Client: The site I'm looking at has a tryptophan, the second of an adjacent pair, on a helix of a KH-like RNA-binding domain-containing protein from Lagomorpha.

The target is: AMAMSTLSQQPWWMVPENFDTPMVVYLEEEQEEQIFGHNDAHLRCIEVHSQTLIQLESWFTARGQTRVTIVGPPRARQWLMDMICSVGSPDSCIRTRGRKMLQRVQSRPLTEDDLAVPCRVRPDTSC

The starting minibinder is: MNIESYLEEEQNRAIVIRLLERLRELLEEGEITIEEIKEAMEILREIFGDDVEEYLEEFLAEIQ

The predicted pose of the binder on its target:
């Protein structure tokens, strides 16, 4: 039945466009553990709270990097990409924002308010 | 089919398998119905084609 398509929103996997433009990033082992936990223990929680699917392919490159592929709604994919890139940033202020984003998605489902606010880390006021 | 297309198909199959596992969990939690899963499977079949058909068939048999 298509009952969910006529309510406030349908599940993200019912929208074909959510599979067309996966976001891809490569992580070092330390970054993967920092974001997804030891043995990827936090992966499902992050997926459920962000309403996305995250594929992790360990040892994808010869250097042992993990390929991360994110499918799901555009705002959620972008939010997750911003969080991942921020956690790995060389800038300490950006890293702090990334770690707060990580804690937020681990703690509770992302809301429309979370996704509506640009997650850009600007301005950087480290001067 | 070239190697690049083959590797993308391997990634696509892995994505489908993980999504099906998620749908099974939601079904067990009462969050979705079998009819909603069948609708999602139609979308996956349309997007990913014949490469995933075997996995979809196995999954349907397991949840019924």
């Amino acid at each position: 039945a298509m009952a969910m398509s006529t309510l406030s929103q349908q599940p993200w996997w019912m929208v074909p466009e959510n599979f067309d433009t996966p976001m891809v990033v490569y992580l070092e082992e330390e970054q993967e553990e920092q974001i997804f936990g030891h043995n990827d223990a936090h992966l499902r929680c992050i997926e459920v709270h962000s309403q996305t699917l995250i594929q992790l392919e360990s040892w994808f490159t010869a250097r042992g990097q993990t390929r991360v592929t994110i499918v799901g709604p555009p705002r959620a994919r972008q939010w997750l990409m911003d969080m991942i890139c921020s956690v790995g940033s060389p800038d300490s202020c950006i890293r702090t924002r990334g770690r707060k984003m990580l804690q937020r998605v681990q703690s509770r489902p992302l809301t429309e308010d979370d996704l509506a606010v640009p997650c850009r880390v600007r301005p950087d006021t480290s001067c | 089919m070239n190697i690049e297309s083959y590797l993308e198909e391997e990634q696509n199959r892995a994505i489908v398998i993980r999504l099906l596992e998620r749908l099974r969990e939601l079904l067990e939690e009462g969050e979705i119905t079998i009819e909603e899963i069948k609708e999602a499977m139609e979308i996956l079949r349309e997007i990913f084609g014949d490469d995933v058909e075997e996995y979809l068939e196995e999954f349907l048999a397991e949840i019924q």

How do they meet?

Consultant: All structures and binding outcomes here are computed, and none has been measured. That tryptophan, the target's W13, touches L19, L23 and L26 on the binder's first helix, which also forms salt bridges to the target's R44 and E47. The binder's second helix covers the target's M14, P16 and F19.

Client: What does L23K+E39R do?

Consultant: It is predicted to weaken binding sharply, leaving no reliable bound arrangement. Binder L23 lies against the target's W13, and binder E39 against its M14. Positive charges may suit these greasy neighbours poorly, though neither mutation is isolated.

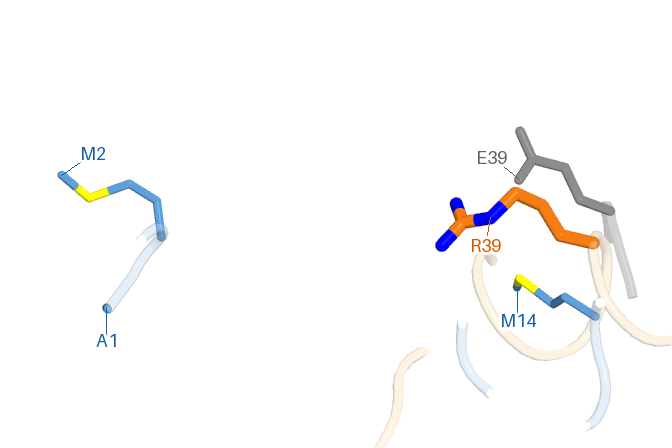
E39R near the target's A1, M2 and M14, with the old side chain gray, the new one orange and target residues blue. Each close-up shows one of several predicted models, with close polar atoms joined by dashes; the discussion ignores those that don't recur across predictions.

Client: And E25A+L44A?

Consultant: That pair is predicted to weaken binding. Binder position 25 loses its salt bridge to the target's R44, while position 44 on the second helix lets go of the target's F19. Alanine seems too short for either job.

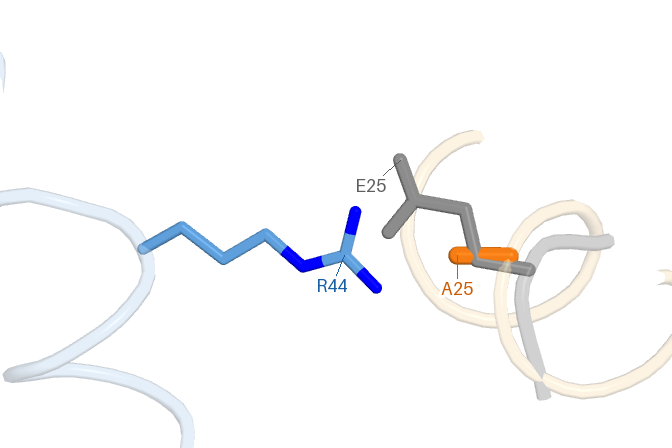
E25A beside the target's R44.

Client: What about E25Y+L26M+E39I+I43F?

Consultant: Weaker binding is predicted. Binder Y25 touches the target's R44 without a salt bridge, M26 loses W13, and I39 only grazes M14. Binder F43 keeps the target's M14 and P16, but elsewhere the binder's R22 loses its bridge to E47 and both L19 and L44 leave F19.

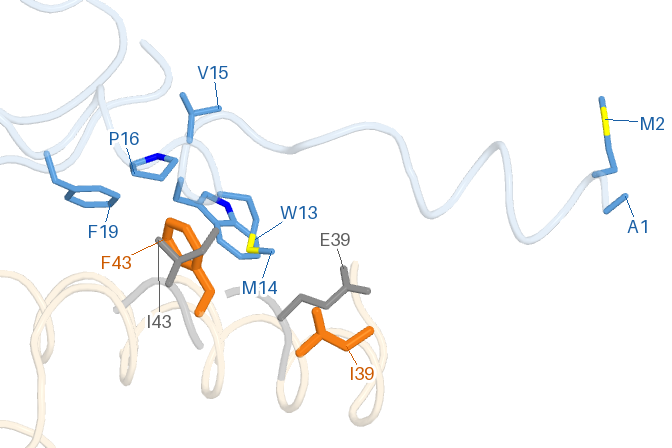
I43F and E39I with target residues including M14, P16 and F19.

Client: Next is R18F+L23A+E25D+L26N.

Consultant: The prediction is a severe weakening, with no dependable placement. Binder R18 normally bridges to the target's E47 and hydrogen-bonds to its I54 backbone, and phenylalanine can do neither. The other mutations shorten the partner of the target's R44 and strip hydrophobic cover from its W13, so blame is hard to assign.

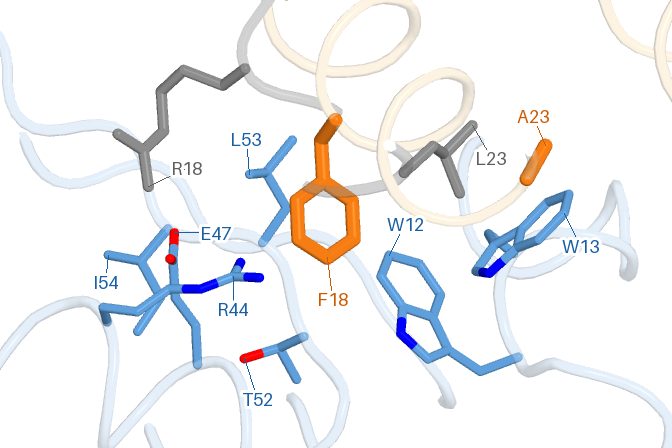
R18F and L23A with target residues including W13, E47 and I54.

Client: How does E36K+L44I fare?

Consultant: It is predicted to weaken binding greatly, and the complex becomes uncertain. Binder E36 only brushes the target's A1 and M14, while L44 rests against its F19. The charge reversal or isoleucine's branching near the backbone could be responsible.

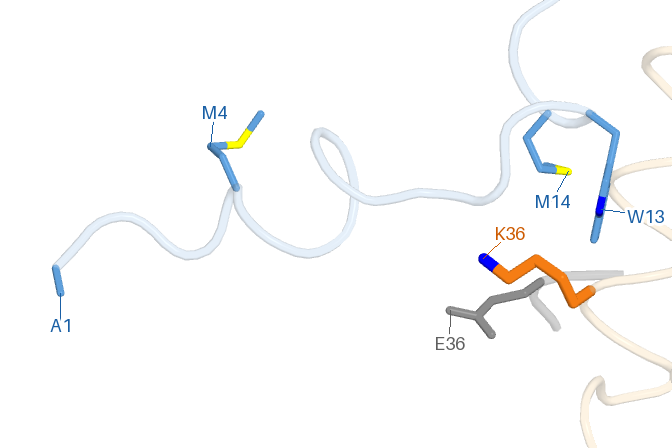
E36K near the target's A1, M4, W13 and M14.

Client: And E39I alone?

Consultant: This mutation is predicted to weaken binding. Isoleucine still touches the target's M14, but binder R18 loses its backbone hydrogen bond and I15 trades the target's L53 for T69. The branched side chain may nudge the whole binder out of position.

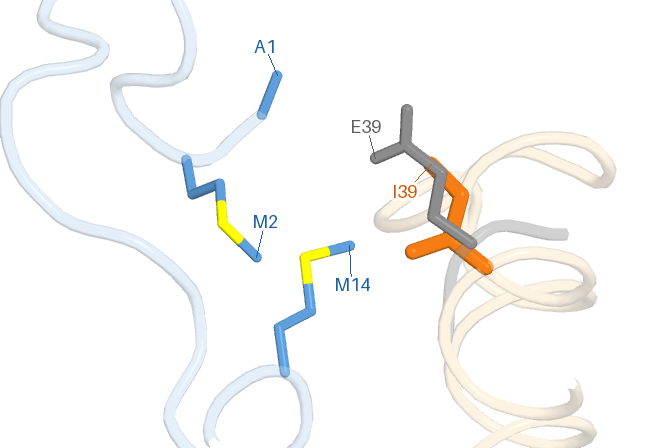
E39I beside the target's A1, M2 and M14.

Client: What happens with N12S+D51S?

Consultant: This candidate is predicted to strengthen binding and becomes the running best. The positions, on the binder's first and third helices, make no lasting target contact before or after. Binder Q11 newly touches the target's R67, but the contacts don't really explain the gain.

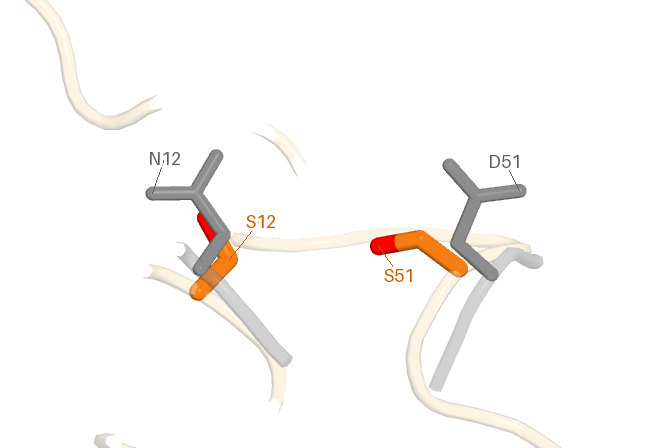
N12S and D51S, with no target residue close enough to draw.

Client: Building on that, N2H+L23Q+L26I+E39L?

Consultant: Predicted binding is essentially unchanged, so the running best stays. Binder Q23 touches and hydrogen-bonds to the target's W13, I26 and L39 retain W13 and M14, and H2 gives up faint contacts. Extra packing around the target's tryptophans may be offset by losses, including binder R22's bridge to E47.

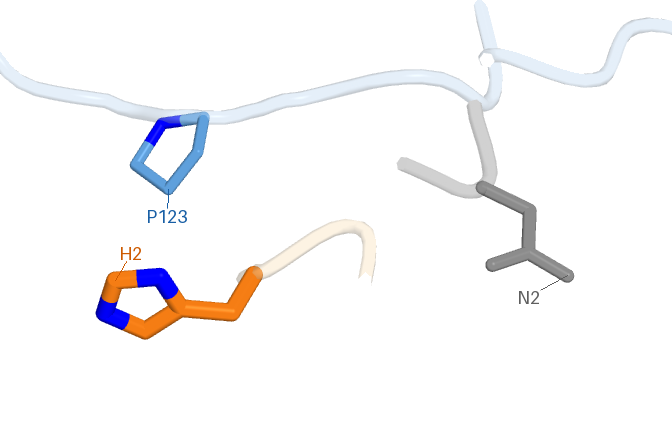
N2H near the target's P123, with the old binder overlaid on the new pose.

Client: How about Q11E+A14R+L19M+E39A?

Consultant: Together they are predicted to strengthen binding, and all are carried forward. Binder E11 exchanges a hydrogen bond with the target's T69 for a salt bridge with R67. Binder R14 bridges to the target's E57, where alanine only touched Q55. Flexible M19 adds the target's W12 to W13, F19 and L53, and A39 keeps M14. Matched charges and fuller packing plausibly help, but no mutation earns the credit alone.

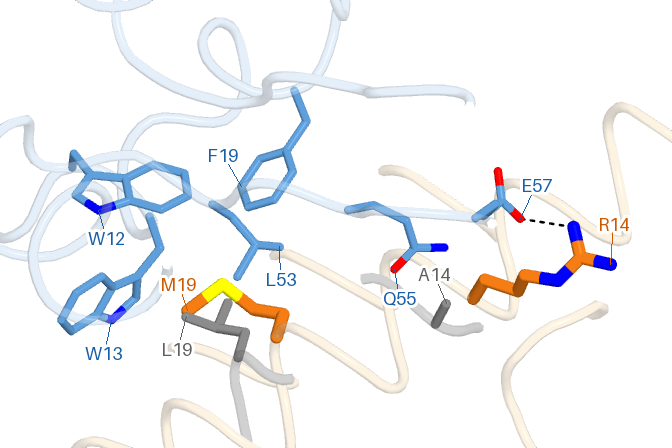
L19M and A14R with the target's W12, W13, F19, L53, Q55 and E57.

Client: Then I15D+R18Y+M19L+R22Y?

Consultant: These are predicted to weaken binding drastically, leaving no trustworthy docking. Aspartate puts a charge where binder I15 meets the target's hydrophobic V71, and leucine undoes the methionine. The tyrosines remove both arginines that bridge to the target's E47 and bond to its T52 and I54 backbone, probably a heavy cost.

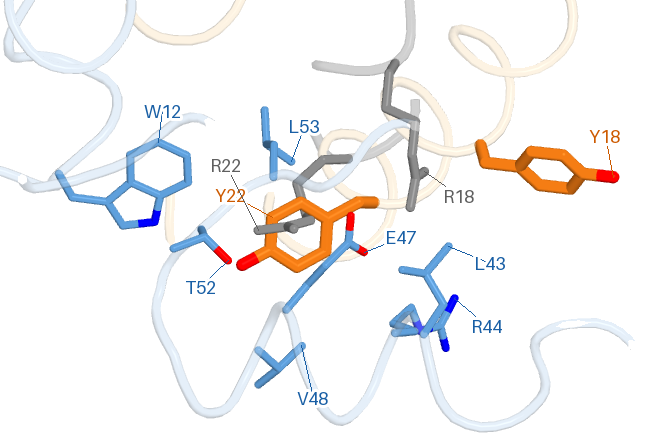
R22Y and R18Y with target residues including E47, T52 and L53.

Client: What does E36Q do by itself?

Consultant: Binding is predicted to weaken. Neither side chain holds a contact with the target, and the only loss is a like-charge approach between binder R22 and target R44. The contacts leave this result unexplained.

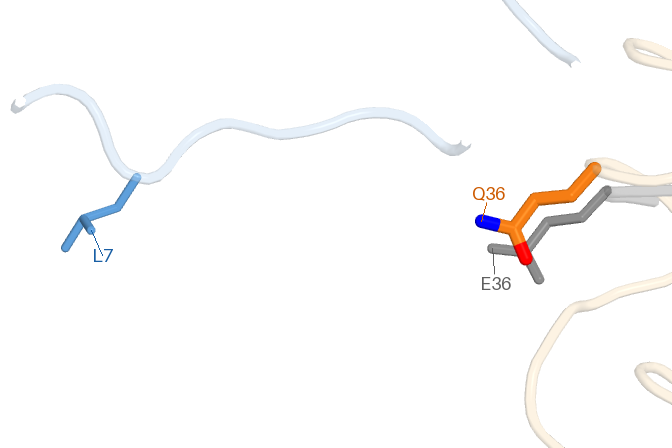
E36Q near the target's L7.

Client: And E11R+R18F?

Consultant: A large drop in binding is predicted, with no convincing complex. Arginine at binder position 11 would face the target's R67, likely turning attraction into repulsion. Phenylalanine again removes binder R18's salt bridge and backbone bond.

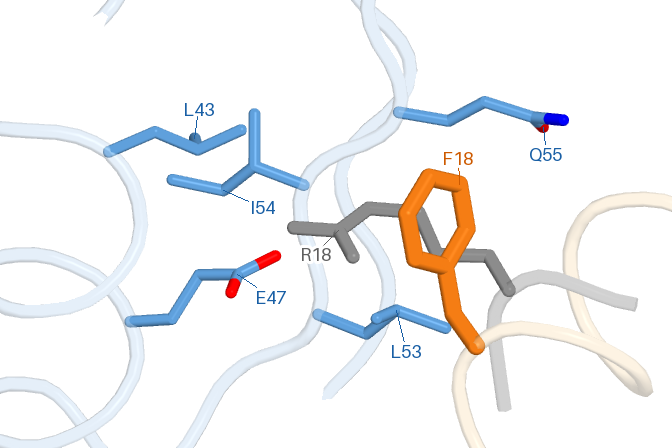
R18F among the target's L43, E47, L53, I54 and Q55.

Client: What of I43M+L44R?

Consultant: This candidate is predicted to weaken binding considerably, and its placement is unresolved. Binder I43 covers the target's M14 and P16, and L44 meets its F19. A charge in that hydrophobic patch is the likelier culprit, though methionine may contribute.

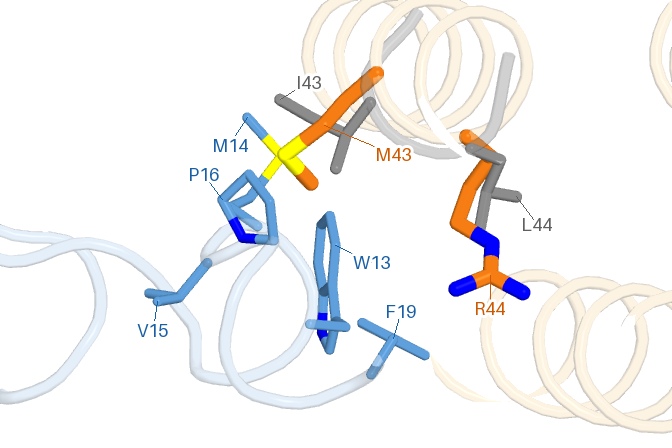
I43M and L44R with target residues including M14, P16 and F19.

Client: How does E36S+L44W compare?

Consultant: Much weaker binding is predicted. Binder S36 skims the target's M14 and W44 still reaches its F19, but the binder shifts. Its M19 loses F19, and its E11 approaches the target's like-charged E57. The large ring may be prying the interface out of alignment.

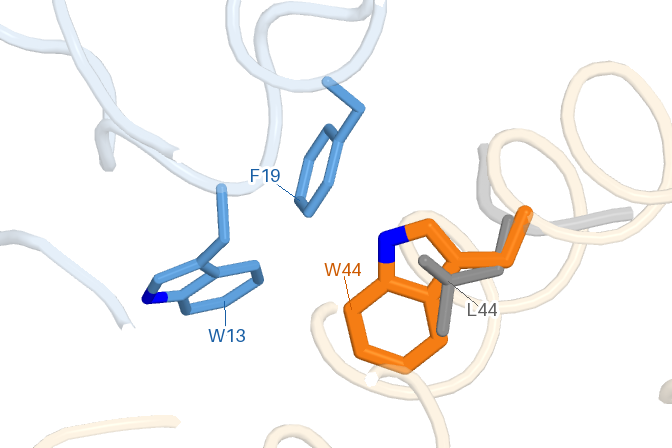
L44W beside the target's W13 and F19.

Client: And M19I+L23I+E36D+I43N?

Consultant: The set is predicted to weaken binding heavily, with no well-defined complex. Isoleucine may lack binder M19's reach among the target's aromatics and may fit W13 differently from L23. Asparagine puts a polar group against the target's M14 and P16, while binder position 36 has no regular contact to lose.

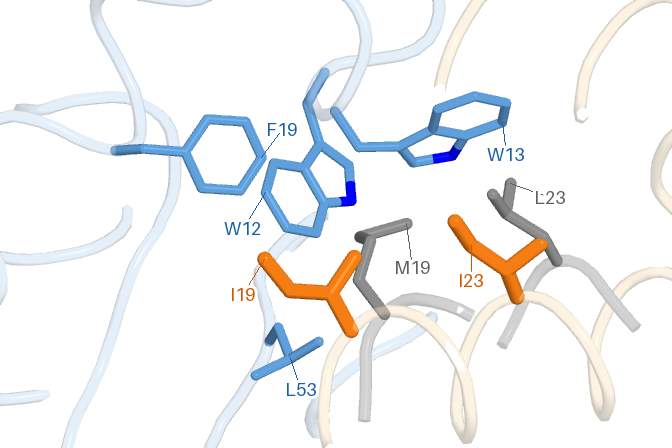
M19I and L23I with the target's W12, W13, F19 and L53.

Client: What about I47V?

Consultant: It is predicted to strengthen binding, giving a new running best. Valine, on the binder's second helix, touches the target's P16 and F19 just as isoleucine does. One carbon fewer may fit more comfortably, though the contacts show no difference.

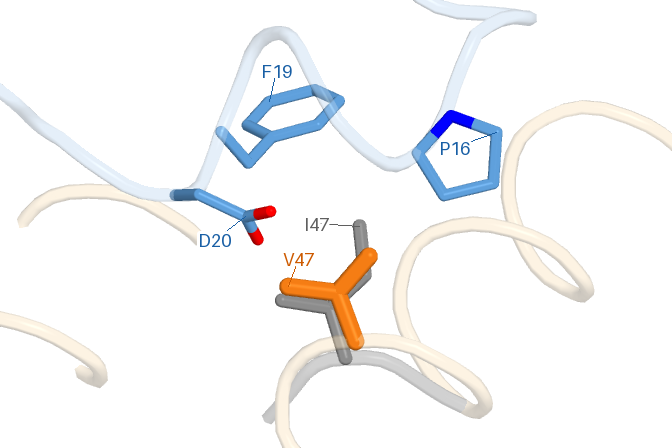
I47V beside the target's P16, F19 and D20.

Client: And L44Y+E57R?

Consultant: That combination is predicted to weaken binding markedly. Binder Y44 keeps the target's F19 and gains a hydrogen bond to its W13 backbone, while binder position 57 stays clear of the target. Binder R22 loses the target's L53, but other contacts appear, so the drop is poorly explained. Bulk at position 44 is a possible cause.

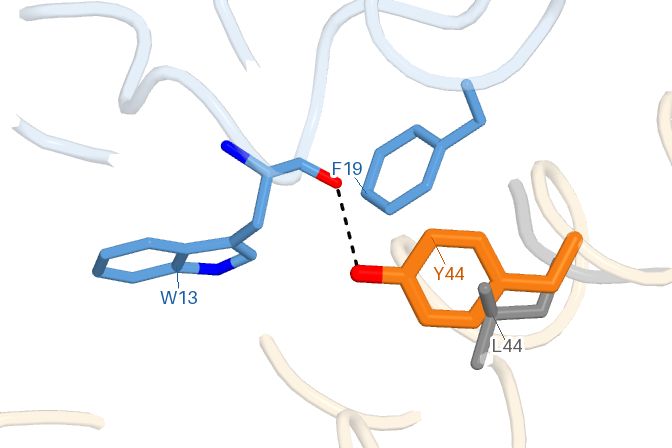
L44Y beside the target's W13 and F19.

Client: Which design is best overall?

Consultant: The one carrying Q11E+N12S+A14R+L19M+E39A+I47V+D51S. It is predicted to bind far more strongly than the start, with a confidently modelled interface.

Its sequence is: MNIESYLEEEESRRIVIRMLERLRELLEEGEITIEEIKAAMEILREVFGDSVEEYLEEFLAEIQ

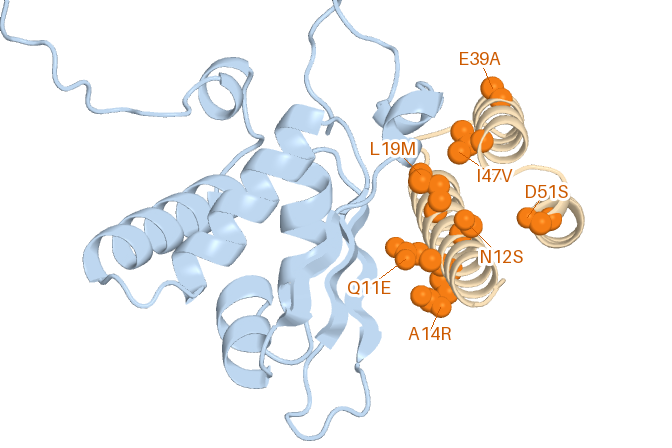
The final complex, with the target pale blue, the binder pale orange and side chains that differ from the start as orange spheres.

Client: So what does this target want from a binder?

Consultant: The predictions favor hydrophobic cover flanked by matched charges. On the binder, that means methionine at 19 among the target's W12, W13, F19 and L53, leucines at 23 and 26 against W13, and I15 against P22 and V71. Binder A39, I43, L44, V47 and F48 cover the target's M14, P16 and F19, with valine preferred to isoleucine at 47.

For charge, they favor binder arginines at 18 and 22 for the target's E47 and nearby backbone, arginine at 14 for its E57, and glutamates at 11 and 25 for its R67 and R44. The serines at 12 and 51 help as a pair, for unclear reasons.

They disfavor isoleucine at binder position 39 and glutamine at 36. Every candidate replacing binder R18 or L44 also fares worse, as do those putting positive charge against the hydrophobic patch, although these always carry other mutations too.